# Reading a minibinder interface on 5-oxoprolinase subunit A

The surface this binder covers on 5-oxoprolinase subunit A is made mostly of loops. One presents a tryptophan and a methionine, another a phenylalanine and two arginines, and further arginines lie nearby. The 94-residue minibinder meets them with helices 1, 3 and 4 and an acidic loop. All structures here are computed, and every binding outcome is inferred from them rather than measured.

Target sequence: MNPAIDLNCDMGESYGAWRMGNDEAVLQFVTSANIACGFHGGDPSTMRQTVAAALAHGVALGAHPSLPDLAGFGRRAMQITPQEAYDLVVYQVGALAGVAASQGARLHHVKAHGALYNMAAKDAALARAICQAVRDVDSDLVLYGLAGSALIDAARAIGLRAAQEVFADRTYQADGQLTPRSQPDAMITDLDQAIAQVLGMVRDGSVRTPDGQTVALQADTLCIHGDQPDALVFARGIRLALERDGIAIQAA

Starting binder: MTREEVEEEYKKAAEKLLEEMQELNINFSDDDDIEELKELIRRYFRKYGTEEDAKETIDEIEEVLKSDDDATVSDILHMAARALRRVFRKKLNQ

Here is the predicted structure of the unmutated complex.
């Protein structure tokens, strides 16, 4: 049985005068925050405010580096070399580390954002560059990466701590990949079903696919989304179920 | 318009757009839902910008939906709000 799991959430993604989301409400339920570093969102003032809010709630600070794609929210794939990825990650992690240090704090982890995350999950050279960048900035940082992906392999190959990320609201395929959103069974919208998946991941180290197969899966951190109405109801329900079952909720 | 007037108009427009997009409860696997989203975007961008602004924004959103299977409603909200800000900031340069 896995006695602990982290709850992470992306936040600090506003840019300019307009603010979106309710980061304060989410901070009550999560144990780590992935804070935008300026490339897909999070201007410097938003970064400062988000770090302060996370610290006030005892939430672990993580950098959320992205491809340089503010207009596309870092979701558009683009050609980059491993060296360019290294440079992007060093810059962005360093920037948030500086913001954290200005408030007497140190970063806990790094979780790449959007297209960068997904590209690196299946590209060993890119994953190695990201993990090397993270380690070079601060060897105590934890790399958050898609469970079973090239990111996890790359981190382990260089002795960087890694946390395998899983999802409560997505189904999985037999190869351990998330079901493509284009498929009708890709999403889990029923809270009881999502809870059952999370408990199975933590207790049994596995997930059940829509076609009934059981796939081994290590769950170190669970991604919490704020993109649906009543997303806080979803997060609250999952947290309560974990607590009821005696599973510790703490940063990875 | 003054900088303050442009910023205030932008904030009102962005907040309203956010509310309307959330009310649509978009299912990205449903073509009718995606078309409702596109029409909402066209309405806002035609009101405050041009048909070309609307097309550019819709093209960006479609590219994201095709390239990143993990894209969420929140991601699309961020994109739309930022595109709308670009439209309003053009007014300051005129």
């Amino acid at each position: 049985m896995n006695p602990a799991i982290d709850l992470n959430c992306d936040m600090g993604e506003s840019y300019g005068a307009w603010r979106m989301g309710n980061d304060e409400a989410v901070l009550q339920f999560v144990t780590s925050a992935n804070i935008a570093c300026g490339f897909h969102g999070g201007d410097p003032s938003t970064m400062r405010q988000t770090v302060a809010a996370a610290l006030a709630h005892g939430v672990a600070l993580g950098a959320h580096p992205s491809l340089p794609d503010l207009a596309g929210f870092g979701r558009r794939a683009m050609q980059i070399t491993p060296q360019e990825a290294y440079d992007l990650v060093v810059y962005q992690v360093g920037a948030l580390a500086g913001v954290a240090a200005s408030q007497g704090a140190r970063l806990h982890h790094v979780k790449a954002h959007g297209a960068l995350y997904n590209m690196a999950a299946k590209d060993a050279a890119l994953a190695r560059a990201i993990c090397q960048a993270v380690r070079d900035v601060d060897s105590d940082l934890v790399l958050y990466g898609l469970a079973g992906s090239a990111l996890i392999d790359a981190a382990r190959a260089i002795g960087l701590r890694a946390a395998q990320e899983v999802f409560a609201d997505r189904t999985y395929q037999a190869d351990g990949q998330l079901t493509p959103r284009s498929q009708p069974d890709a999403m889990i919208t029923d809270l009881d079903q999502a809870i059952a998946q999370v408990l199975g991941m933590v207790r049994d180290g596995s997930v059940r696919t829509p076609d009934g197969q059981t796939v081994a899966l290590q769950a170190d951190t669970l991604c919490i989304h704020g993109d649906q109405p009543d997303a806080l109801v979803f997060a609250r329900g999952i947290r309560l179920a974990l607590e009821r079952d005696g599973i510790a909720i703490q940063a990875a | 318009m003054t900088r303050e007037e442009v910023e205030e108009e932008y904030k009102k427009a962005a907040e309203k757009l956010l509310e309307e997009m959330q009310e649509l409860n978009i299912n990205f696997s449903d073509d009718d839902d995606i078309e409702e989203l596109k029409e909402l975007i066209r309405r806002y961008f035609r009101k405050y910008g041009t048909e070309e602004d609307a097309k550019e924004t819709i093209d960006e959103i479609e590219e994201v939906l095709k390239s990143d299977d993990d894209a969420t409603v929140s991601d699309i909200l961020h994109m739309a709000a930022r595109a709308l800000r670009r439209v309003f900031r053009k007014k300051l340069n005129q």

Mutations are always in the binder. Each design is made from, and compared with, the reference: the best design so far, initially the starting binder.

## Helix contacts and the acidic loop

Problem: Suppose someone swaps in E7S+R86S. Would that be an upgrade for binding?

Solution: No, a predicted downgrade. E7 in helix 1 grazes target A17, and R86 in helix 4 grazes target A71. Neither serine keeps a steady contact, and binder L18 leaves target W18. Shorter side chains may lack the reach, although binder F28 and D70 gain contacts with target R181.

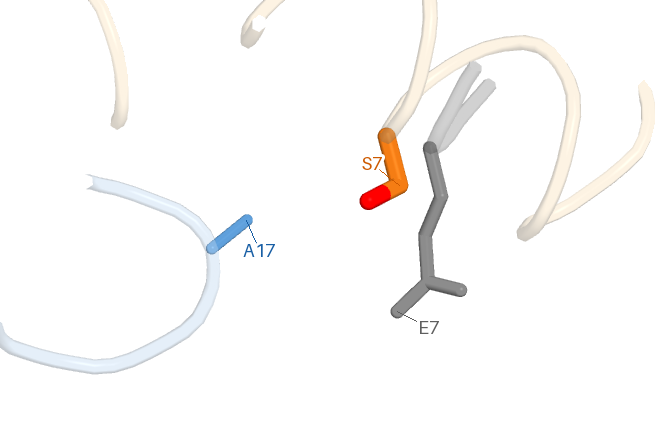
E7S beside target A17, with the old side chain in gray, the new one in orange and target residues in blue. Each close-up shows one of several predicted models, with close polar atoms joined by dashes; the text counts only contacts that most of the models share.

Problem: Is N25I+S67V a good idea or a bad idea for binding?

Solution: A bad idea; predicted binding drops. Loop position 25 has no steady contact either way. In helix 3, valine loses serine's light contact with target R75, R76 and A77, while binder E63 loses its salt bridge and packing with target R76. A branched, nonpolar group may suit this charged patch poorly.

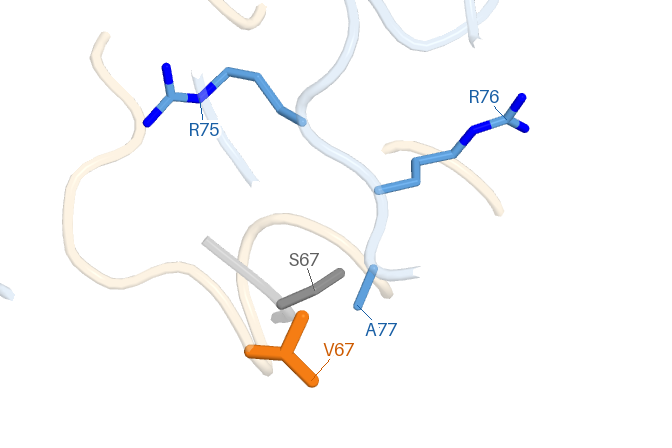
S67V with target R75, R76 and A77.

Problem: What is the expected affinity change for E15I+S74E?

Solution: A decrease is expected. In helix 1, isoleucine gives up E15's faint contact with target W18. In helix 4, S74 rests against target D227, whereas glutamate hydrogen-bonds to the backbone of target G226 instead. Bringing two acids close together may cost more than that bond returns.

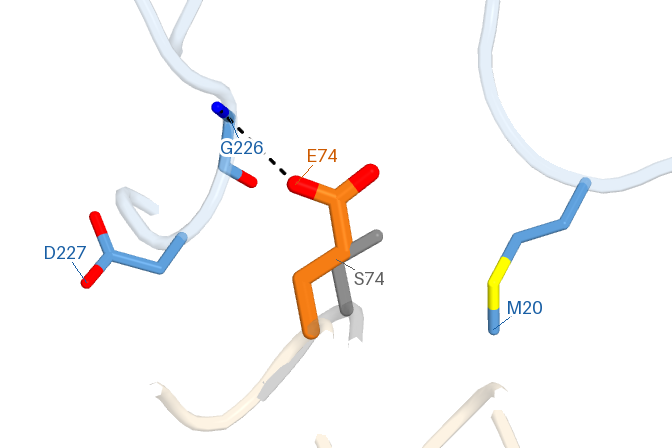
S74E with target M20, G226 and D227.

Problem: Rank E7P+A71F against the reference: which binds more strongly?

Solution: The reference, by prediction. In the binder's loop, phenylalanine turns alanine's glancing contacts into packing against target R75 and R181. However, P7 loses target A17, binder L18 loses target W18, and binder E63 and V64 loosen their hold on target R76. Proline, which lacks a backbone hydrogen-bond donor, may also disturb helix 1.

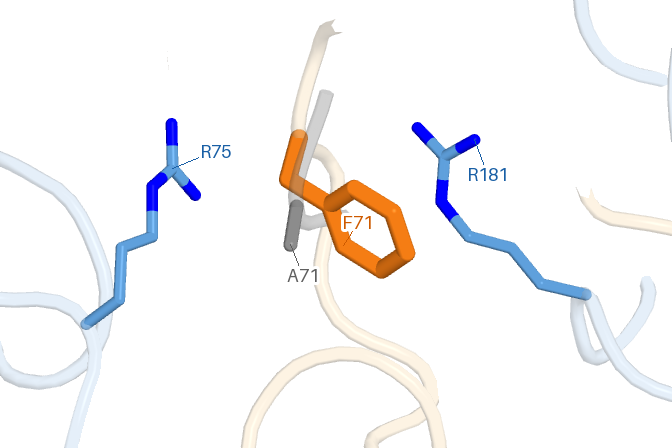
A71F with target R75 and R181.

Problem: Will the target be bound less tightly after D70P+R86K?

Solution: Yes, far less tightly in the prediction, which finds no reliable binding arrangement. Binder D70 normally forms a salt bridge with target R170, while R86 only brushes target A71. Proline removes the charge and constrains the loop, making it the likelier culprit, though the pair is not separated.

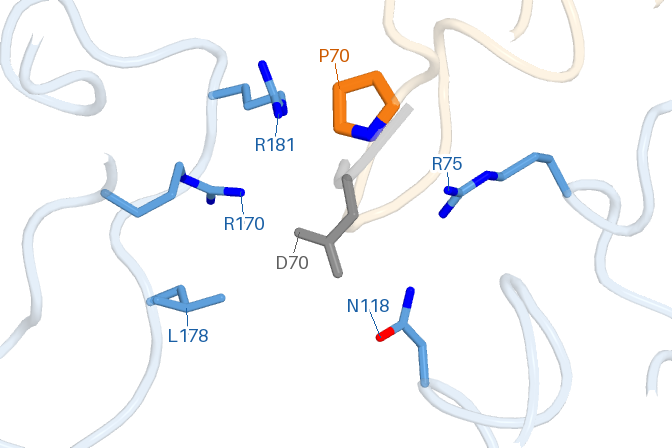
D70P laid onto the earlier design's pose, with target R75, N118, R170 and R181.

## Around the target's tryptophan and arginines

Problem: Would swapping in A14M+E60N be an upgrade?

Solution: Yes, a predicted upgrade, and this design becomes the reference. In helix 1, M14 packs against target W18 as alanine did, but offers more nonpolar surface, while binder L18 slips off the ring. In helix 3, N60 hydrogen-bonds to target R76, which glutamate only skimmed. Either mutation could supply the gain.

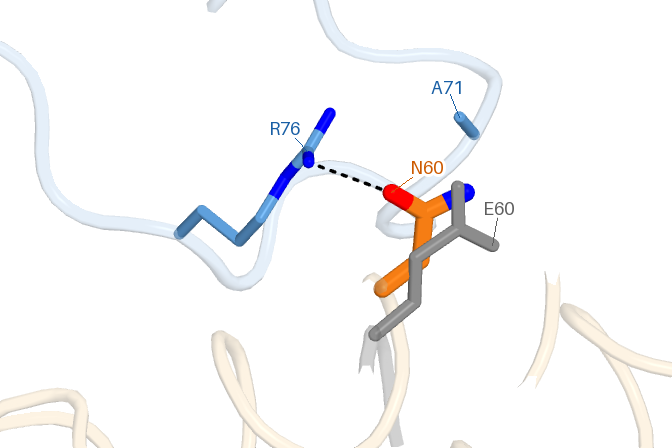
E60N with target A71 and R76.

Problem: D70N+R85Q: good idea or bad idea?

Solution: Neither, really. Predicted binding holds steady, and the reference stays. N70 trades aspartate's salt bridges with target R170 and R181 for a hydrogen bond to target R170. In helix 4, Q85 only brushes target Y15 and G16, where arginine packed. Binder D69 gains packing on target R181, perhaps compensating. The charge at position 70 seems dispensable in this pairing.

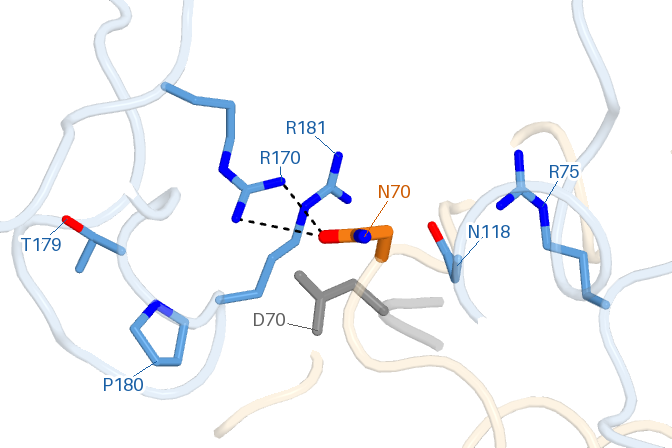
D70N with target N118, R170 and R181.

Problem: What affinity change is expected for D75Q+R82H?

Solution: A large predicted decrease. Both sit in helix 4. Q75 replaces aspartate's salt bridge to target R75 with a hydrogen bond and adds packing on target F73. H82 lies against target Y15 and L70, just as arginine does. The lost charge pairing is the clearest suspect, but histidine may contribute.

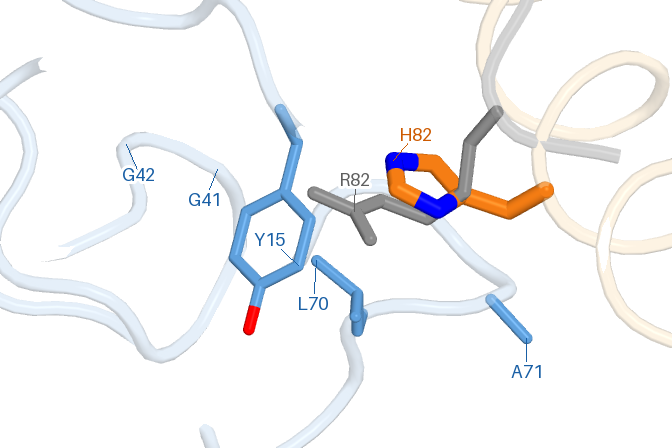
R82H with target Y15, L70 and A71.

Problem: Which binds more strongly, Q22F+R85H or the reference?

Solution: The variant appears stronger in the prediction and becomes the reference. In helix 1, Q22 scarcely reaches target P229, whereas phenylalanine packs against target Q228 and P229; aromatic rings often sit well on proline. H85 keeps arginine's contact with target G16 but not Y15, and binder L18 returns to target W18. The added packing plausibly helps.

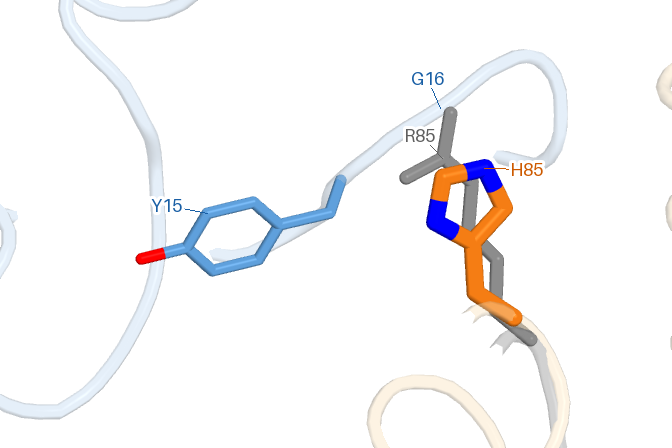
R85H with target Y15 and G16.

## Helices 1, 3 and 4 against the target's loops

Problem: Will S67D+M79I loosen binding?

Solution: Yes, looser binding is predicted. In the current reference, S67 hydrogen-bonds to the backbone of target A77. Aspartate loses that bond and makes only marginal contact with target R75 and R76, despite their opposite charge. In helix 4, I79 packs against target G72 as methionine does, so the lost bond is the more visible explanation.

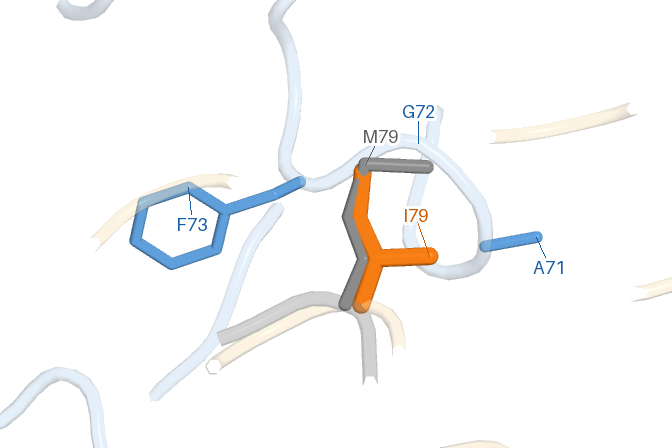
M79I with target A71, G72 and F73.

Problem: Suppose Y10E+E15D is swapped in. Is that an upgrade?

Solution: No, a predicted downgrade. In helix 1, Y10 packs against target G16 and W18 and hydrogen-bonds to the backbone of target Y15. Glutamate touches only target A17, whose backbone bond with binder E7 disappears. D15 gains a hydrogen bond to target W18, which apparently cannot replace the aromatic contact.

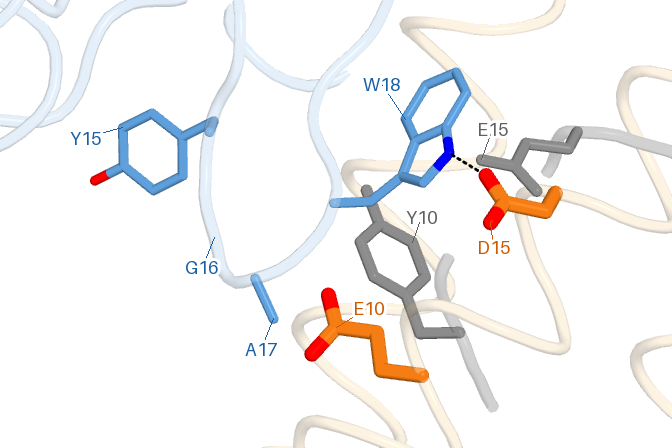
Y10E+E15D with target Y15, G16, A17 and W18.

Problem: Is E15H+E63Q a good or a bad idea?

Solution: A bad one; computed affinity falls. In helix 3, Q63 still packs against target R76, but a hydrogen bond replaces the salt bridge. H15 loses glutamate's faint contact with target W18, and binder E7 and Y10 lose backbone bonds to the same target loop. Either weakened patch could be responsible.

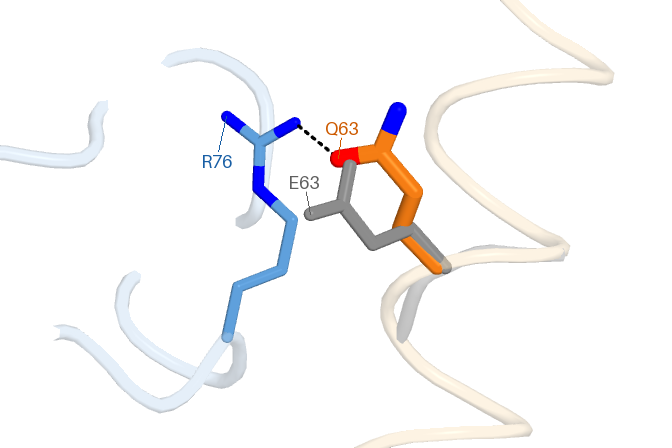
E63Q with target R76.

Problem: How is affinity expected to change with Y10E+M79I?

Solution: It is predicted to decrease. I79 preserves the packing against target G72, but E10 keeps none of tyrosine's contacts. Binder E7 also loses its bond to target A17, and binder K11 leaves target W18. This suggests that tyrosine helps seat the neighboring part of helix 1.

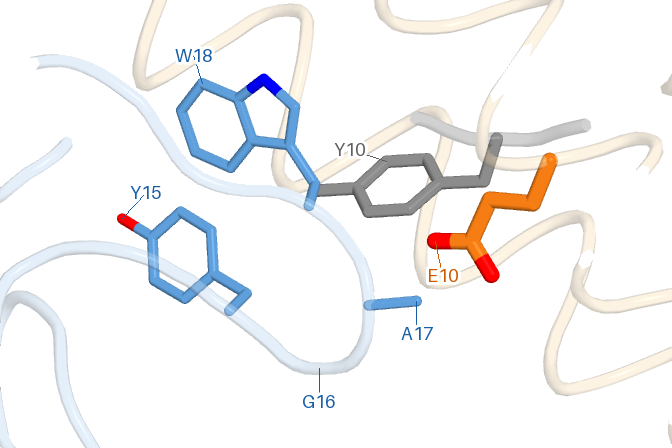
Y10E with target Y15, G16, A17 and W18.

Problem: Rank T72L+M79Y against the reference: which is stronger?

Solution: The reference is predicted to be far stronger, and the variant cannot be placed on the target with confidence. T72, in the binder's loop, just grazes target R181, while M79 lies against target G72. A rigid tyrosine ring may not fit so near the target's backbone, although leucine could also unsettle the binder's loop.

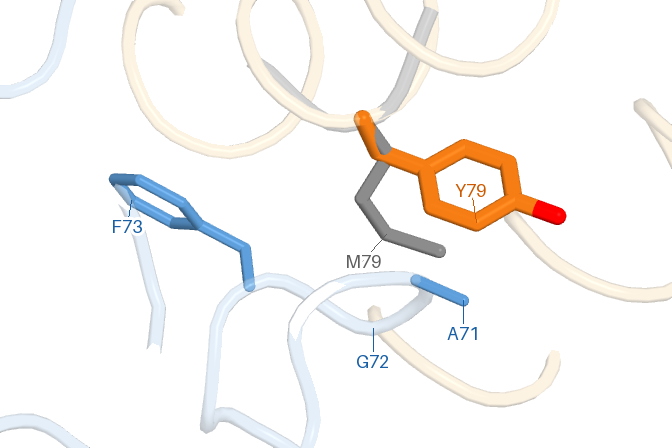
M79Y with target A71, G72 and F73.

Problem: Will the target be bound less tightly after M79I+R82V?

Solution: No, about equally tightly by prediction, so the reference stays. I79 retains target G72, and V82 retains arginine's packing against target Y15 and L70. Binder L18 and S74 gain contact with target M20, while binder D70 loses a hydrogen bond to target N118. Packing may matter more than charge at position 82, which adds suspicion to D75Q in the earlier pair.

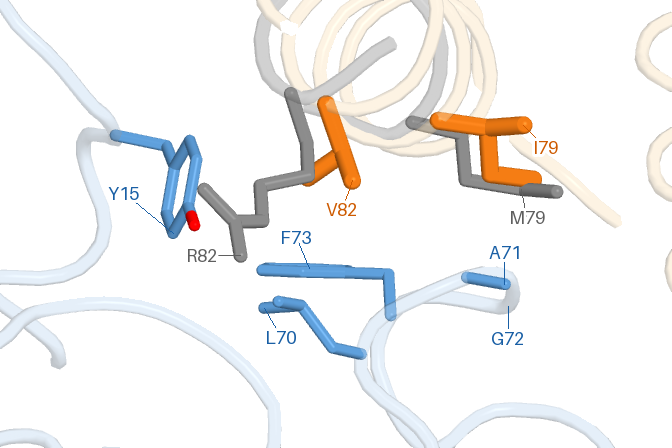
M79I+R82V with target Y15, L70, G72 and F73.

Problem: Would E7D+F28L be an upgrade for binding?

Solution: Yes, a predicted upgrade, and it becomes the reference. D7 still packs against target A17 but loses glutamate's backbone hydrogen bond. Loop position 28 has no steady contact before or after. Binder Y10 shifts from target Y15 and G16 to A17, and binder E15 now packs against and hydrogen-bonds to target W18. Helix 1 may sit better, but the contacts do not clearly explain the gain.

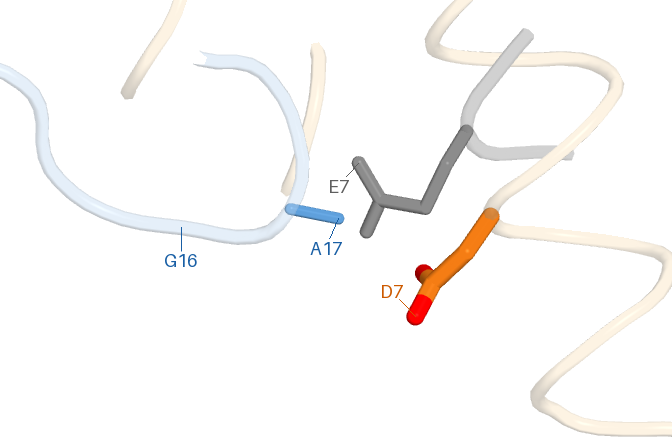
E7D with target G16 and A17.

Problem: Y10E+R86F: good idea or bad idea?

Solution: A bad idea; predicted binding drops sharply. F86 adds packing against target L70, where arginine has no steady contact. But E10 loses target A17 and W18, and binder D7 and K11 lose their contacts there too. Y10E fares worse with three different partners, which points to it as a cause without isolating it.

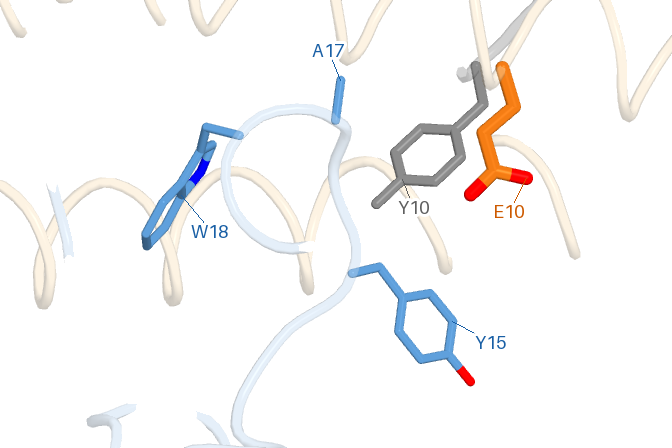
Y10E with target Y15, A17 and W18.

## What this target wants from a binder

The best design carries A14M+E60N, Q22F+R85H and E7D+F28L. It is predicted to bind far better than the starting binder, with a confidently modelled interface.

Final binder: MTREEVDEEYKKAMEKLLEEMFELNINLSDDDDIEELKELIRRYFRKYGTEEDAKETIDNIEEVLKSDDDATVSDILHMAARALHRVFRKKLNQ

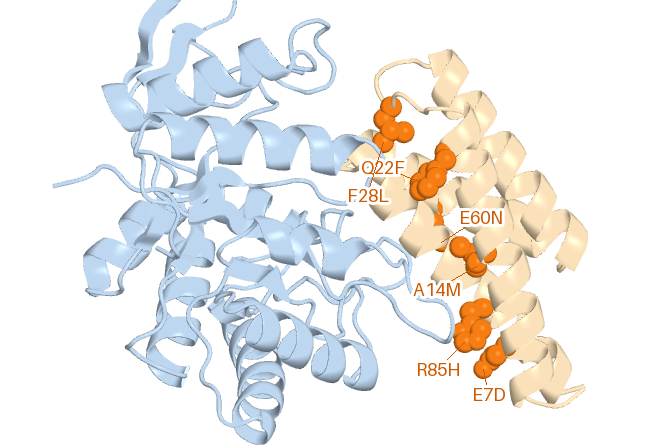
The whole final complex, with the target pale blue, the binder pale orange and side chains that differ from the start as orange spheres.

The predictions favor aromatic and nonpolar cover for target W18, supplied by binder Y10, M14, L18, L77 and A81, with K11 and E15 alongside. Binder F22 extends the packing to target P229, D7 meets target A17, and H85 meets target G16. In helix 4, H78 lies against target M20 and F73, position 79 accommodates methionine or, in one pairing, isoleucine, and position 82 seems mainly to need packing.

Around the target's arginines, the predictions favor acids and hydrogen-bond acceptors: binder E63 and N60 for target R76, binder D68 and D75 for target R75, and binder D69 and D70 for target R181 and R170. Asparagine appears tolerable at position 70. Small serines are favored at binder positions 67 and 74.

The predictions argue against glutamate at binder positions 10 and 74, neutralizing 63 or 75, proline at 7 or 70, and tyrosine at 79. Because every design carries two mutations, these preferences remain inferences.